A histidine stood out on the target, a RES domain-containing protein: three side chains from one helix of an 88-residue minibinder converged on it. All structures and binding effects described here were computed, not measured.

Target sequence: MTHRRLPDGLTAWRIGDPEGRFEIWSDGGARLAGGRWHLAGDPVIYASASYATAMLEKLAHFQGLLPTGQHFIEIAVPAGTAYEVFAEHQAPDWRAPGSPGAAAFGHRWAQEGRSALLLVPSAIAPMERNVLFNTAHPDFAAIRPGLETPVWWDSRLFGG

Starting binder, the first parent: EKTLLEIMIEATKKVAEDPSLKDKMLEEFRQAVKKKAKEKGTDVPEEEIEKAVKFVDIEIKNGGNPGDEQGGGDTVNFLVKLEDKINQ

Backbone model:
Amino acid sequence: MTHRRLPDGLTAWRIGDPEGRFEIWSDGGARLAGGRWHLAGDPVIYASASYATAMLEKLAHFQGLLPTGQHFIEIAVPAGTAYEVFAEHQAPDWRAPGSPGAAAFGHRWAQEGRSALLLVPSAIAPMERNVLFNTAHPDFAAIRPGLETPVWWDSRLFGG
Amino acid sequence: EKTLLEIMIEATKKVAEDPSLKDKMLEEFRQAVKKKAKEKGTDVPEEEIEKAVKFVDIEIKNGGNPGDEQGGGDTVNFLVKLEDKINQ
Repeated sequence: MTHRRLPDGLTAWRIGDPEGRFEIWSDGGARLAGGRWHLAGDPVIYASASYATAMLEKLAHFQGLLPTGQHFIEIAVPAGTAYEVFAEHQAPDWRAPGSPGAAAFGHRWAQEGRSALLLVPSAIAPMERNVLFNTAHPDFAAIRPGLETPVWWDSRLFGG
Repeated sequence: EKTLLEIMIEATKKVAEDPSLKDKMLEEFRQAVKKKAKEKGTDVPEEEIEKAVKFVDIEIKNGGNPGDEQGGGDTVNFLVKLEDKINQ
């Protein structure tokens, strides 16, 4: 299958708890529970195209409950990796909580093995992008996570 | 028998259909944790139970996407880890 390929490398960012049930660089959570862009069982990992967006995703989700133990990984995606970009008309309800259209779109993308990356808008910051990785795609093996590094949460993020 | 994660997912769906059910679903979830712990003879501190209930409350407010975009993965990790602890 011919898809678009990154002309240059791409950096993505994922934040998680290394003491959680699953490693930060793992599709274990996605296999157990569906999300905006996938159904339970899908072999996917979520990340963000910028560190700031990754932080916003955590802050917005927890609505005043600061996540403890959060570490980031920097994910290096090599040039030549196959990618796809979601267009809003493909699931116009994508922004809605529990969007069936967005979940179905991501599920089909993953099951059809169309690319290793799917670039989607962030529901929290729609001018920014999140990245889904298909862990079953052949290009995935070359995608490398960096070291787990503690996230610094400036106290002014919480009214202080 | 349903896992805590499955119970939470069902609760989010029911509250999405009928928002007046939120407090009932949160109480049912709390009782499910206590029941599982009692059946297994596992001591789960009250603060850990209330933390789990708070995660469920958050996921209900977010529309039930616990595996969504980096934010929901913590809930999945917490509830699966809690259930593993109960069952050990």

The binder's helix 3 met that histidine, His61, along with target Phe62 and Leu65. The following loop reached toward target Arg36, Tyr46 and Glu57, and helix 4 lay against target Arg21. Each design mutated the parent, meaning the best binder so far.

## Design 1: Asn62Gly and Glu69Asp

Binder Asn62 hydrogen-bonded to target His61 and Gln63, while binder Glu69 formed a salt bridge with target Arg36. With both mutated, the predicted outcome was a decline in binding. Gly62 only grazed target Pro97, and Asp69 rested on target Tyr46 without the bridge. Either loss could have been responsible.

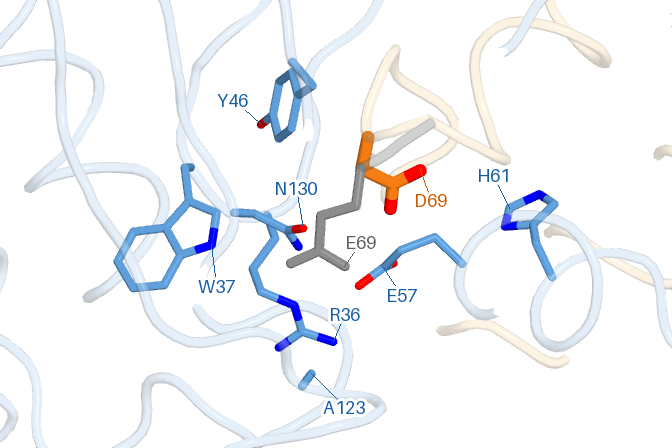
Glu69Asp, with the old side chain gray, the new one orange, and target residues including Arg36, Tyr46 and Glu57 blue. In every panel, a dashed line is a polar contact in that particular model; the description keeps to bonds found in a majority of the models.

## Design 2: Leu5Glu and Glu59Phe

Binder Leu5 lay against target Leu32, and binder Glu59 hydrogen-bonded to target His61. This variant was predicted to bind far less tightly than the parent. Glu5 paired with target Arg21, but Phe59 found no stable partner and the binder shifted. A new salt bridge apparently could not replace the lost hydrophobic contact and hydrogen bonding.

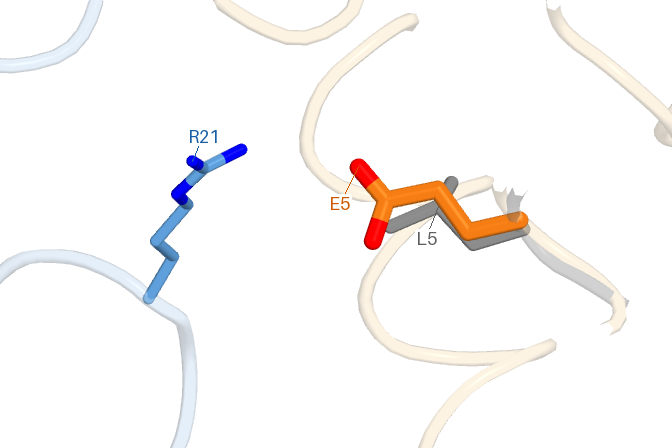
Leu5Glu near target Arg21, with the old binder overlaid on the new pose.

## Design 3: Gln70Val and Asp74Met

Binder Gln70 hydrogen-bonded to target Trp13, Ile15, Ser48 and Lys58, and binder Asp74 formed a salt bridge with that lysine. Bearing both mutations, the binder was expected to bind less strongly. Val70 touched target Ala47 and Met74 touched target Phe62, but these nonpolar side chains could not reproduce the polar bonds, a likely cost.

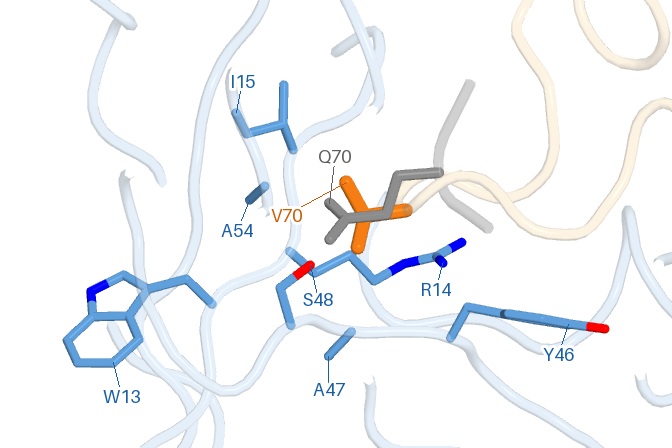
Gln70Val among target Trp13, Ile15, Ala47 and Ser48.

## Design 4: Glu69Ser and Gln70Ala

Binder Glu69 paired with target Arg36 but sat near the like-charged target Glu57, while binder Gln70 held its hydrogen-bond network. Shortening both improved predicted binding, and this design became the parent. Ser69 made little contact, Ala70 settled against target Glu57 and Asn130, and binder Asp68 gained a salt bridge to target Arg14. Smaller side chains may have let the loop seat better.

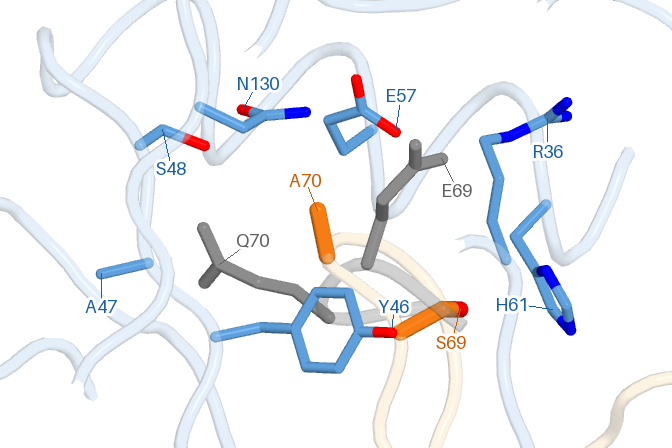
Gln70Ala and Glu69Ser with target Arg36, Tyr46, Glu57 and Asn130.

## Design 5: Asn65Glu and Val80Asp

Binder Asn65 lay over target Gly34 and Gly35, and binder Val80 against target Arg21. The variant was modelled as binding less tightly than the parent. Asp80 formed a salt bridge with Arg21, but Glu65 merely brushed target Gly98. The binder shifted and its Asn62 and Gly67 lost their hydrogen bonds, which probably outweighed the gain.

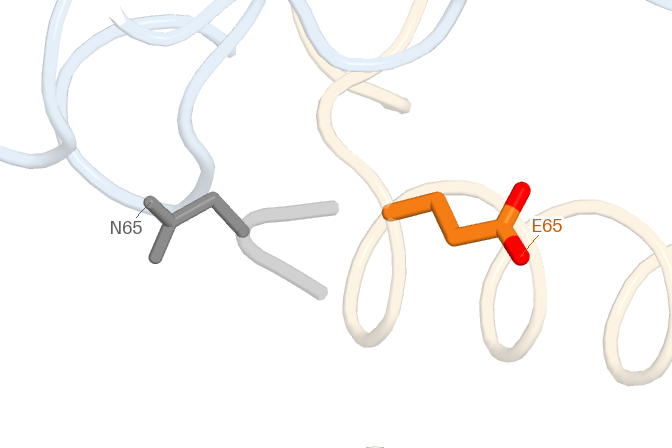
Asn65Glu, with the old binder overlaid on the new pose and no target residue close enough to draw.

## Design 6: Ser69Asp

Binder Ser69 only skimmed target Tyr46 and His61. With aspartate there, the binder was predicted to bind more strongly, and the mutation was carried forward. Asp69 pressed against Tyr46, suggesting that it filled space serine had left empty. Its charge may also have suited nearby target Arg36, although no salt bridge appeared.

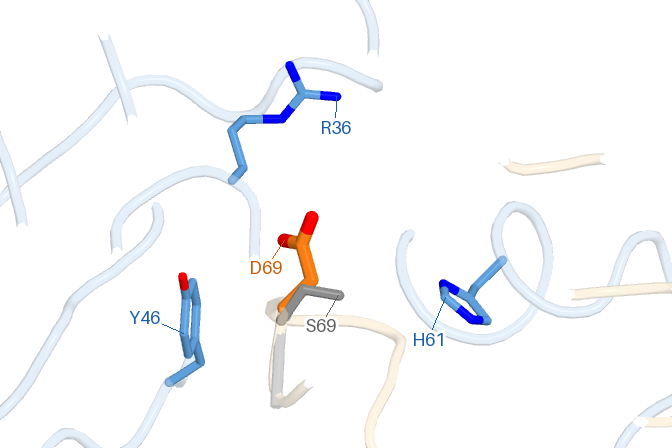
Ser69Asp beside target Arg36, Tyr46 and His61.

## Design 7: Asn62Ser and Ala70Gln

Binder Asn62 bonded to target Gln63 and the His61 backbone, while binder Ala70 touched target Tyr46, Glu57 and Asn130. The computed outcome was a large decline in binding. Ser62, presumably too short, made neither bond. The restored glutamine reached target Ser48, but binder Asp74 lost a hydrogen bond to the target's own Gln70.

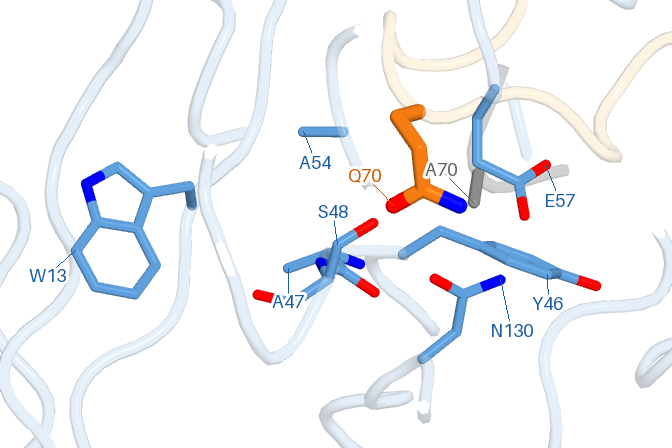
Ala70Gln with target Tyr46, Ala47, Ser48 and Glu57.

## Design 8: Ala70Gln and Gly72Ser

Binder Ala70 sat against target Tyr46, Glu57 and Asn130, and binder Gly72 grazed target Lys58 and His61. This variant was expected to bind less tightly than the parent. The glutamine hydrogen-bonded to target Ile15, Ser48 and Lys58, and the Ser72 backbone to target His61. These added contacts did not explain the decline.

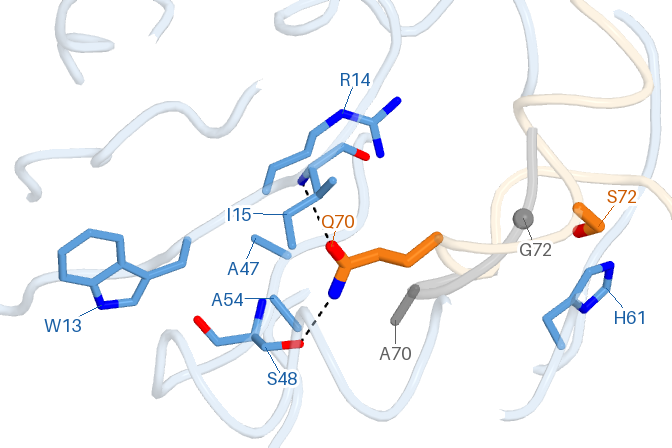
Ala70Gln and Gly72Ser with target Ile15, Ser48 and His61.

## Design 9: Asn62Ser and Asn65Met

Binder Asn62 held target His61 and Gln63, whereas binder Asn65 scarcely reached target Gly34 and Gly98. Carrying both mutations, the binder had weaker predicted binding. Met65 leaned on target Arg36 and Gly98, but Ser62 again lacked the amide's hydrogen bonds, plausibly the greater effect.

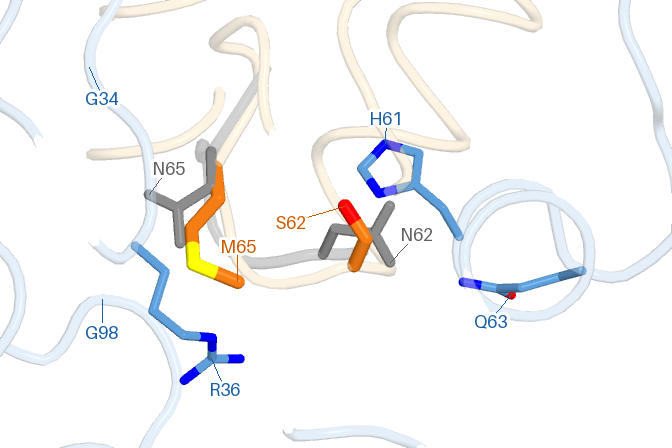
Asn65Met and Asn62Ser with target Arg36, His61, Gln63 and Gly98.

## Design 10: Ala70Gln

Binder Ala70, nestled against target Tyr46, Glu57 and Asn130, was now mutated alone. The result was a decline in predicted binding. Glutamine bonded to target Ile15, Ser48 and Lys58, but binder Asp68 switched from target Arg14 to Arg36, and binder Asp74 lost its bond to target Gln70. Accommodating the larger amide and stripping away its water may have cost more than its hydrogen bonds repaid.

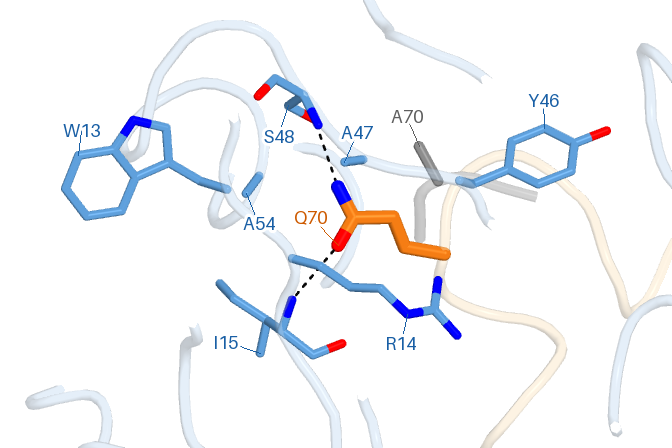
Ala70Gln among target Arg14, Ile15, Tyr46 and Ser48.

## Design 11: Gly72Ser and Gly73Asn

Binder Gly72 lightly touched target Lys58 and His61, and binder Gly73 had no consistent partner. The variant was computed to bind less tightly than the parent. Both new residues made only glancing contacts. Glycine permits backbone angles that other residues resist, so the mutations may have strained the loop.

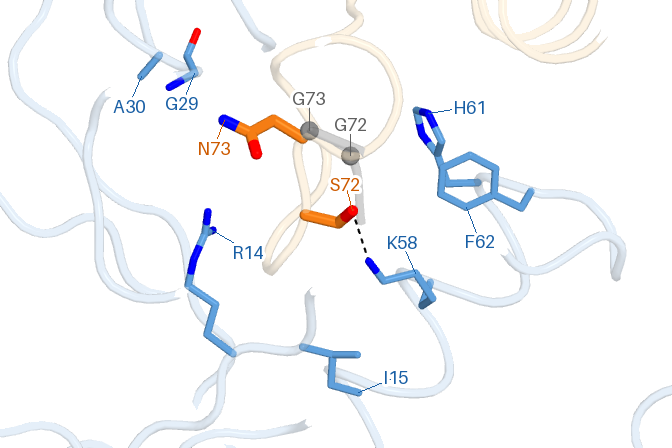
Gly72Ser and Gly73Asn near target Arg14, Gly29, Lys58 and Phe62.

## Design 12: Asn65His

Binder Asn65 hovered at the edge of target Gly34 and Gly98. Bearing histidine instead, the binder was predicted to bind less strongly. The ring lay against target Gly35 and Gly98, while binder Asp68 lost its bridge to target Arg14 and binder Asp74 its bond to target Gln70. Closer local packing seemed to disturb contacts elsewhere.

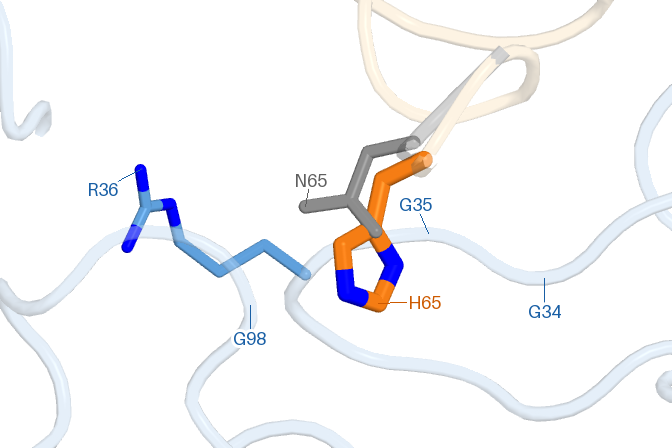
Asn65His beside target Gly34, Gly35, Arg36 and Gly98.

## Design 13: Ala70Asp and Val80Ala

Binder Ala70 contacted target Tyr46, Glu57 and Asn130, and binder Val80 rested on target Arg21. The modelled outcome was an improvement in binding, making this the new parent. Asp70 hydrogen-bonded through its backbone to target Arg14, and Ala80 still touched Arg21. Binder Asp68 left Arg14 and, with binder Asp69, closed on target Arg36. That rearrangement may have helped, but neither mutation was tested alone.

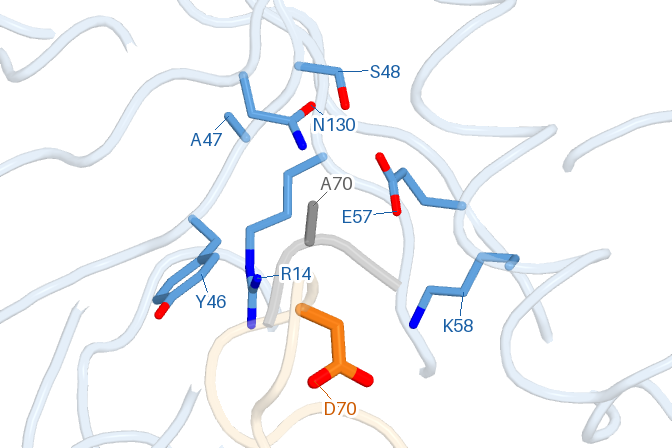
Ala70Asp with target Arg14, Tyr46, Glu57 and Lys58.

## Design 14: Asn77Glu and Asp84Glu

Binder Asn77 bonded to the backbone of target Phe22, and binder Asp84 formed a salt bridge with target Arg21. This variant was predicted to bind far less tightly than the parent. Glu77 bonded to the backbone of both target residues, but Glu84 lost the bridge despite keeping its charge. The longer side chains probably fitted helix 4 poorly against the target.

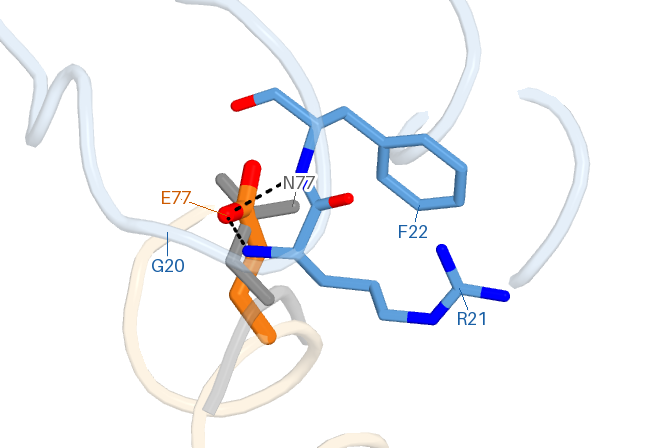
Asn77Glu against target Gly20, Arg21 and Phe22.

## Design 15: Ile58Ser

Binder Ile58 was tucked against target His61, Phe62 and Leu65. With serine in its place, the binder was expected to bind much less strongly. Ser58 hydrogen-bonded to target Gln63, but the binder moved, and its Leu5, Phe55 and Glu59 lost packing contacts. Isoleucine likely served as a hydrophobic anchor, a role a small polar residue could not fill.

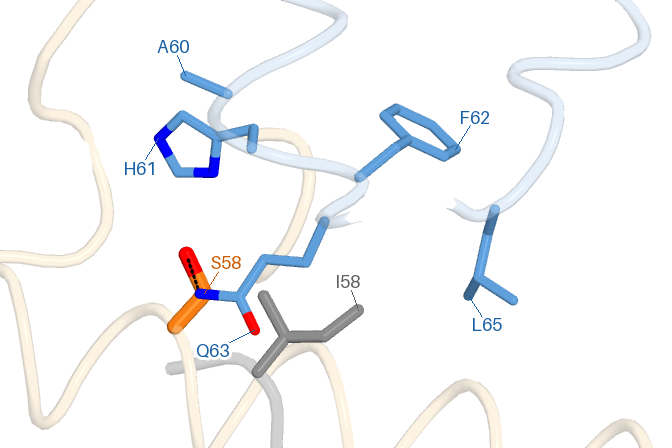
Ile58Ser with target His61, Phe62, Gln63 and Leu65.

## Design 16: Asn62Pro and Asp68Asn

Binder Asn62 bonded to target His61 and Gln63, and binder Asp68 to the backbone of target Arg36 and Gly98. Mutating both brought a steep decline in predicted binding. Asn68 found backbone partners in target Gly34 and Arg36, but Pro62 lost asparagine's bonds and the binder changed position. Proline, lacking a backbone NH, may also have distorted helix 3.

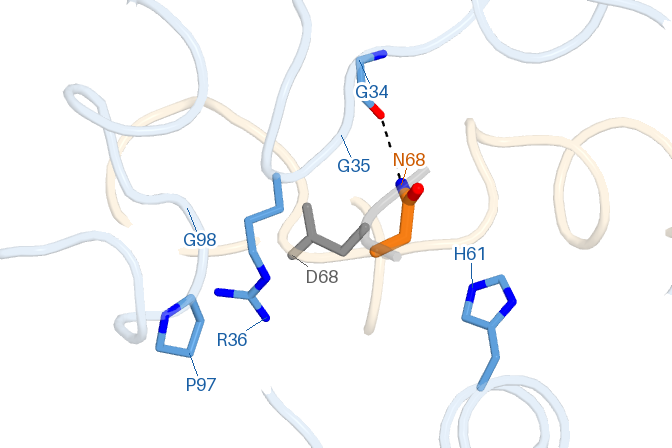
Asp68Asn near target Gly34, Arg36, His61 and Gly98.

## Design 17: Asp69Leu and Asp70Glu

Binder Asp69 now formed a salt bridge with target Arg36, and the backbone of binder Asp70 bonded to target Arg14. The variant was modelled as binding less tightly than the parent. Leu69 lay on target Tyr46, while Glu70 took over the bridge but approached target Glu57. The loop lost hydrogen bonds to both arginines, a possible cause.

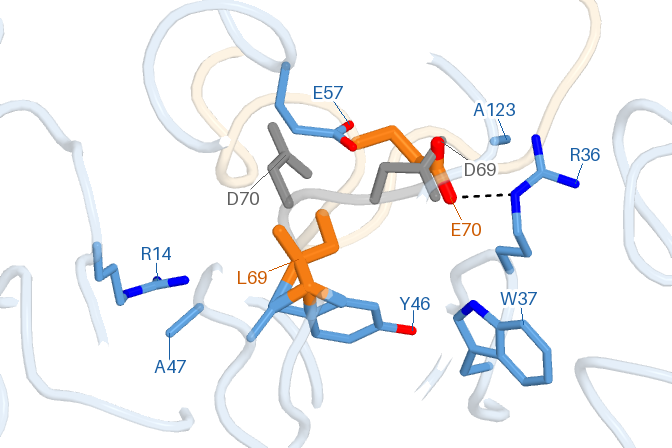
Asp69Leu and Asp70Glu with target Arg14, Arg36, Tyr46 and Glu57.

## Design 18: Pro66Ala and Gly73Thr

Binder Pro66 brushed target Ala33, Gly34 and His61, and binder Gly73 brushed target Arg14. Bearing both mutations, the binder was predicted to bind far less strongly. The new residues also made only faint contacts, but binder Gly67 lost its backbone hydrogen bond to target Gly34. The proline, the glycine or both had probably supported the loop's shape.

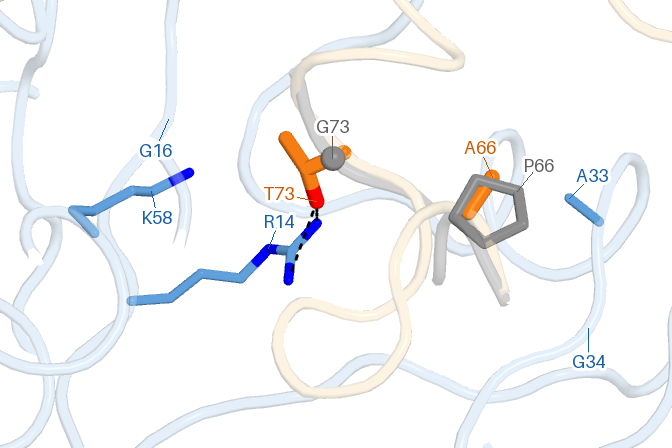
Pro66Ala and Gly73Thr near target Arg14, Ala33 and Gly34.

## What the predictions favored

Design 13 was the best overall. It differed from the start by Glu69Asp, Gln70Asp and Val80Ala, and had far better predicted binding and a confidently modelled interface.

Final binder: EKTLLEIMIEATKKVAEDPSLKDKMLEEFRQAVKKKAKEKGTDVPEEEIEKAVKFVDIEIKNGGNPGDDDGGGDTVNFLAKLEDKINQ

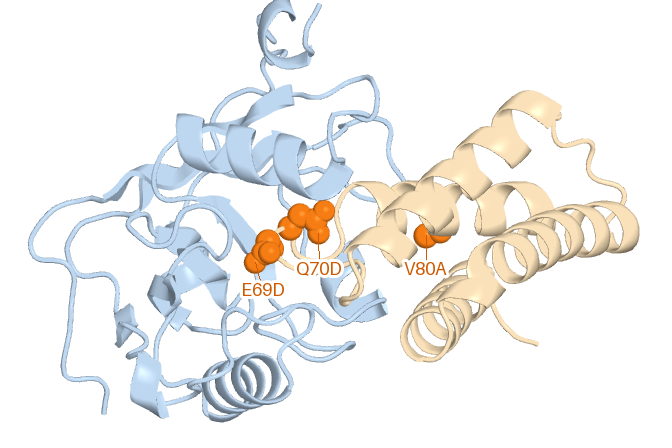
The final complex, with the target pale blue, the binder pale orange and side chains that differ from the start as orange spheres.

On helix 3, the predictions favored hydrophobic Ile58 against target His61, Phe62 and Leu65, with Phe55 alongside and Glu59 and Asn62 supplying hydrogen bonds. On helix 4, they favored retaining short polar side chains: Asp74 at target Lys58, Asn77 at the target Phe22 backbone and Asp84 at target Arg21. Alanine sufficed at binder position 80. Among these helix positions, only Ile58 was mutated alone, so the other assignments were less certain.

In the binder's loop, the favored arrangement placed aspartates at 68, 69 and 70 near target Arg36 and Arg14, and kept Asn65, Pro66 and the glycines. The predictions argued against serine at 58, histidine at 65 and glutamine at 70, and every design that replaced Asn62 fared worse. An extra hydrogen bond or salt bridge was a poor trade when it came with a displaced binder or the loss of these anchors.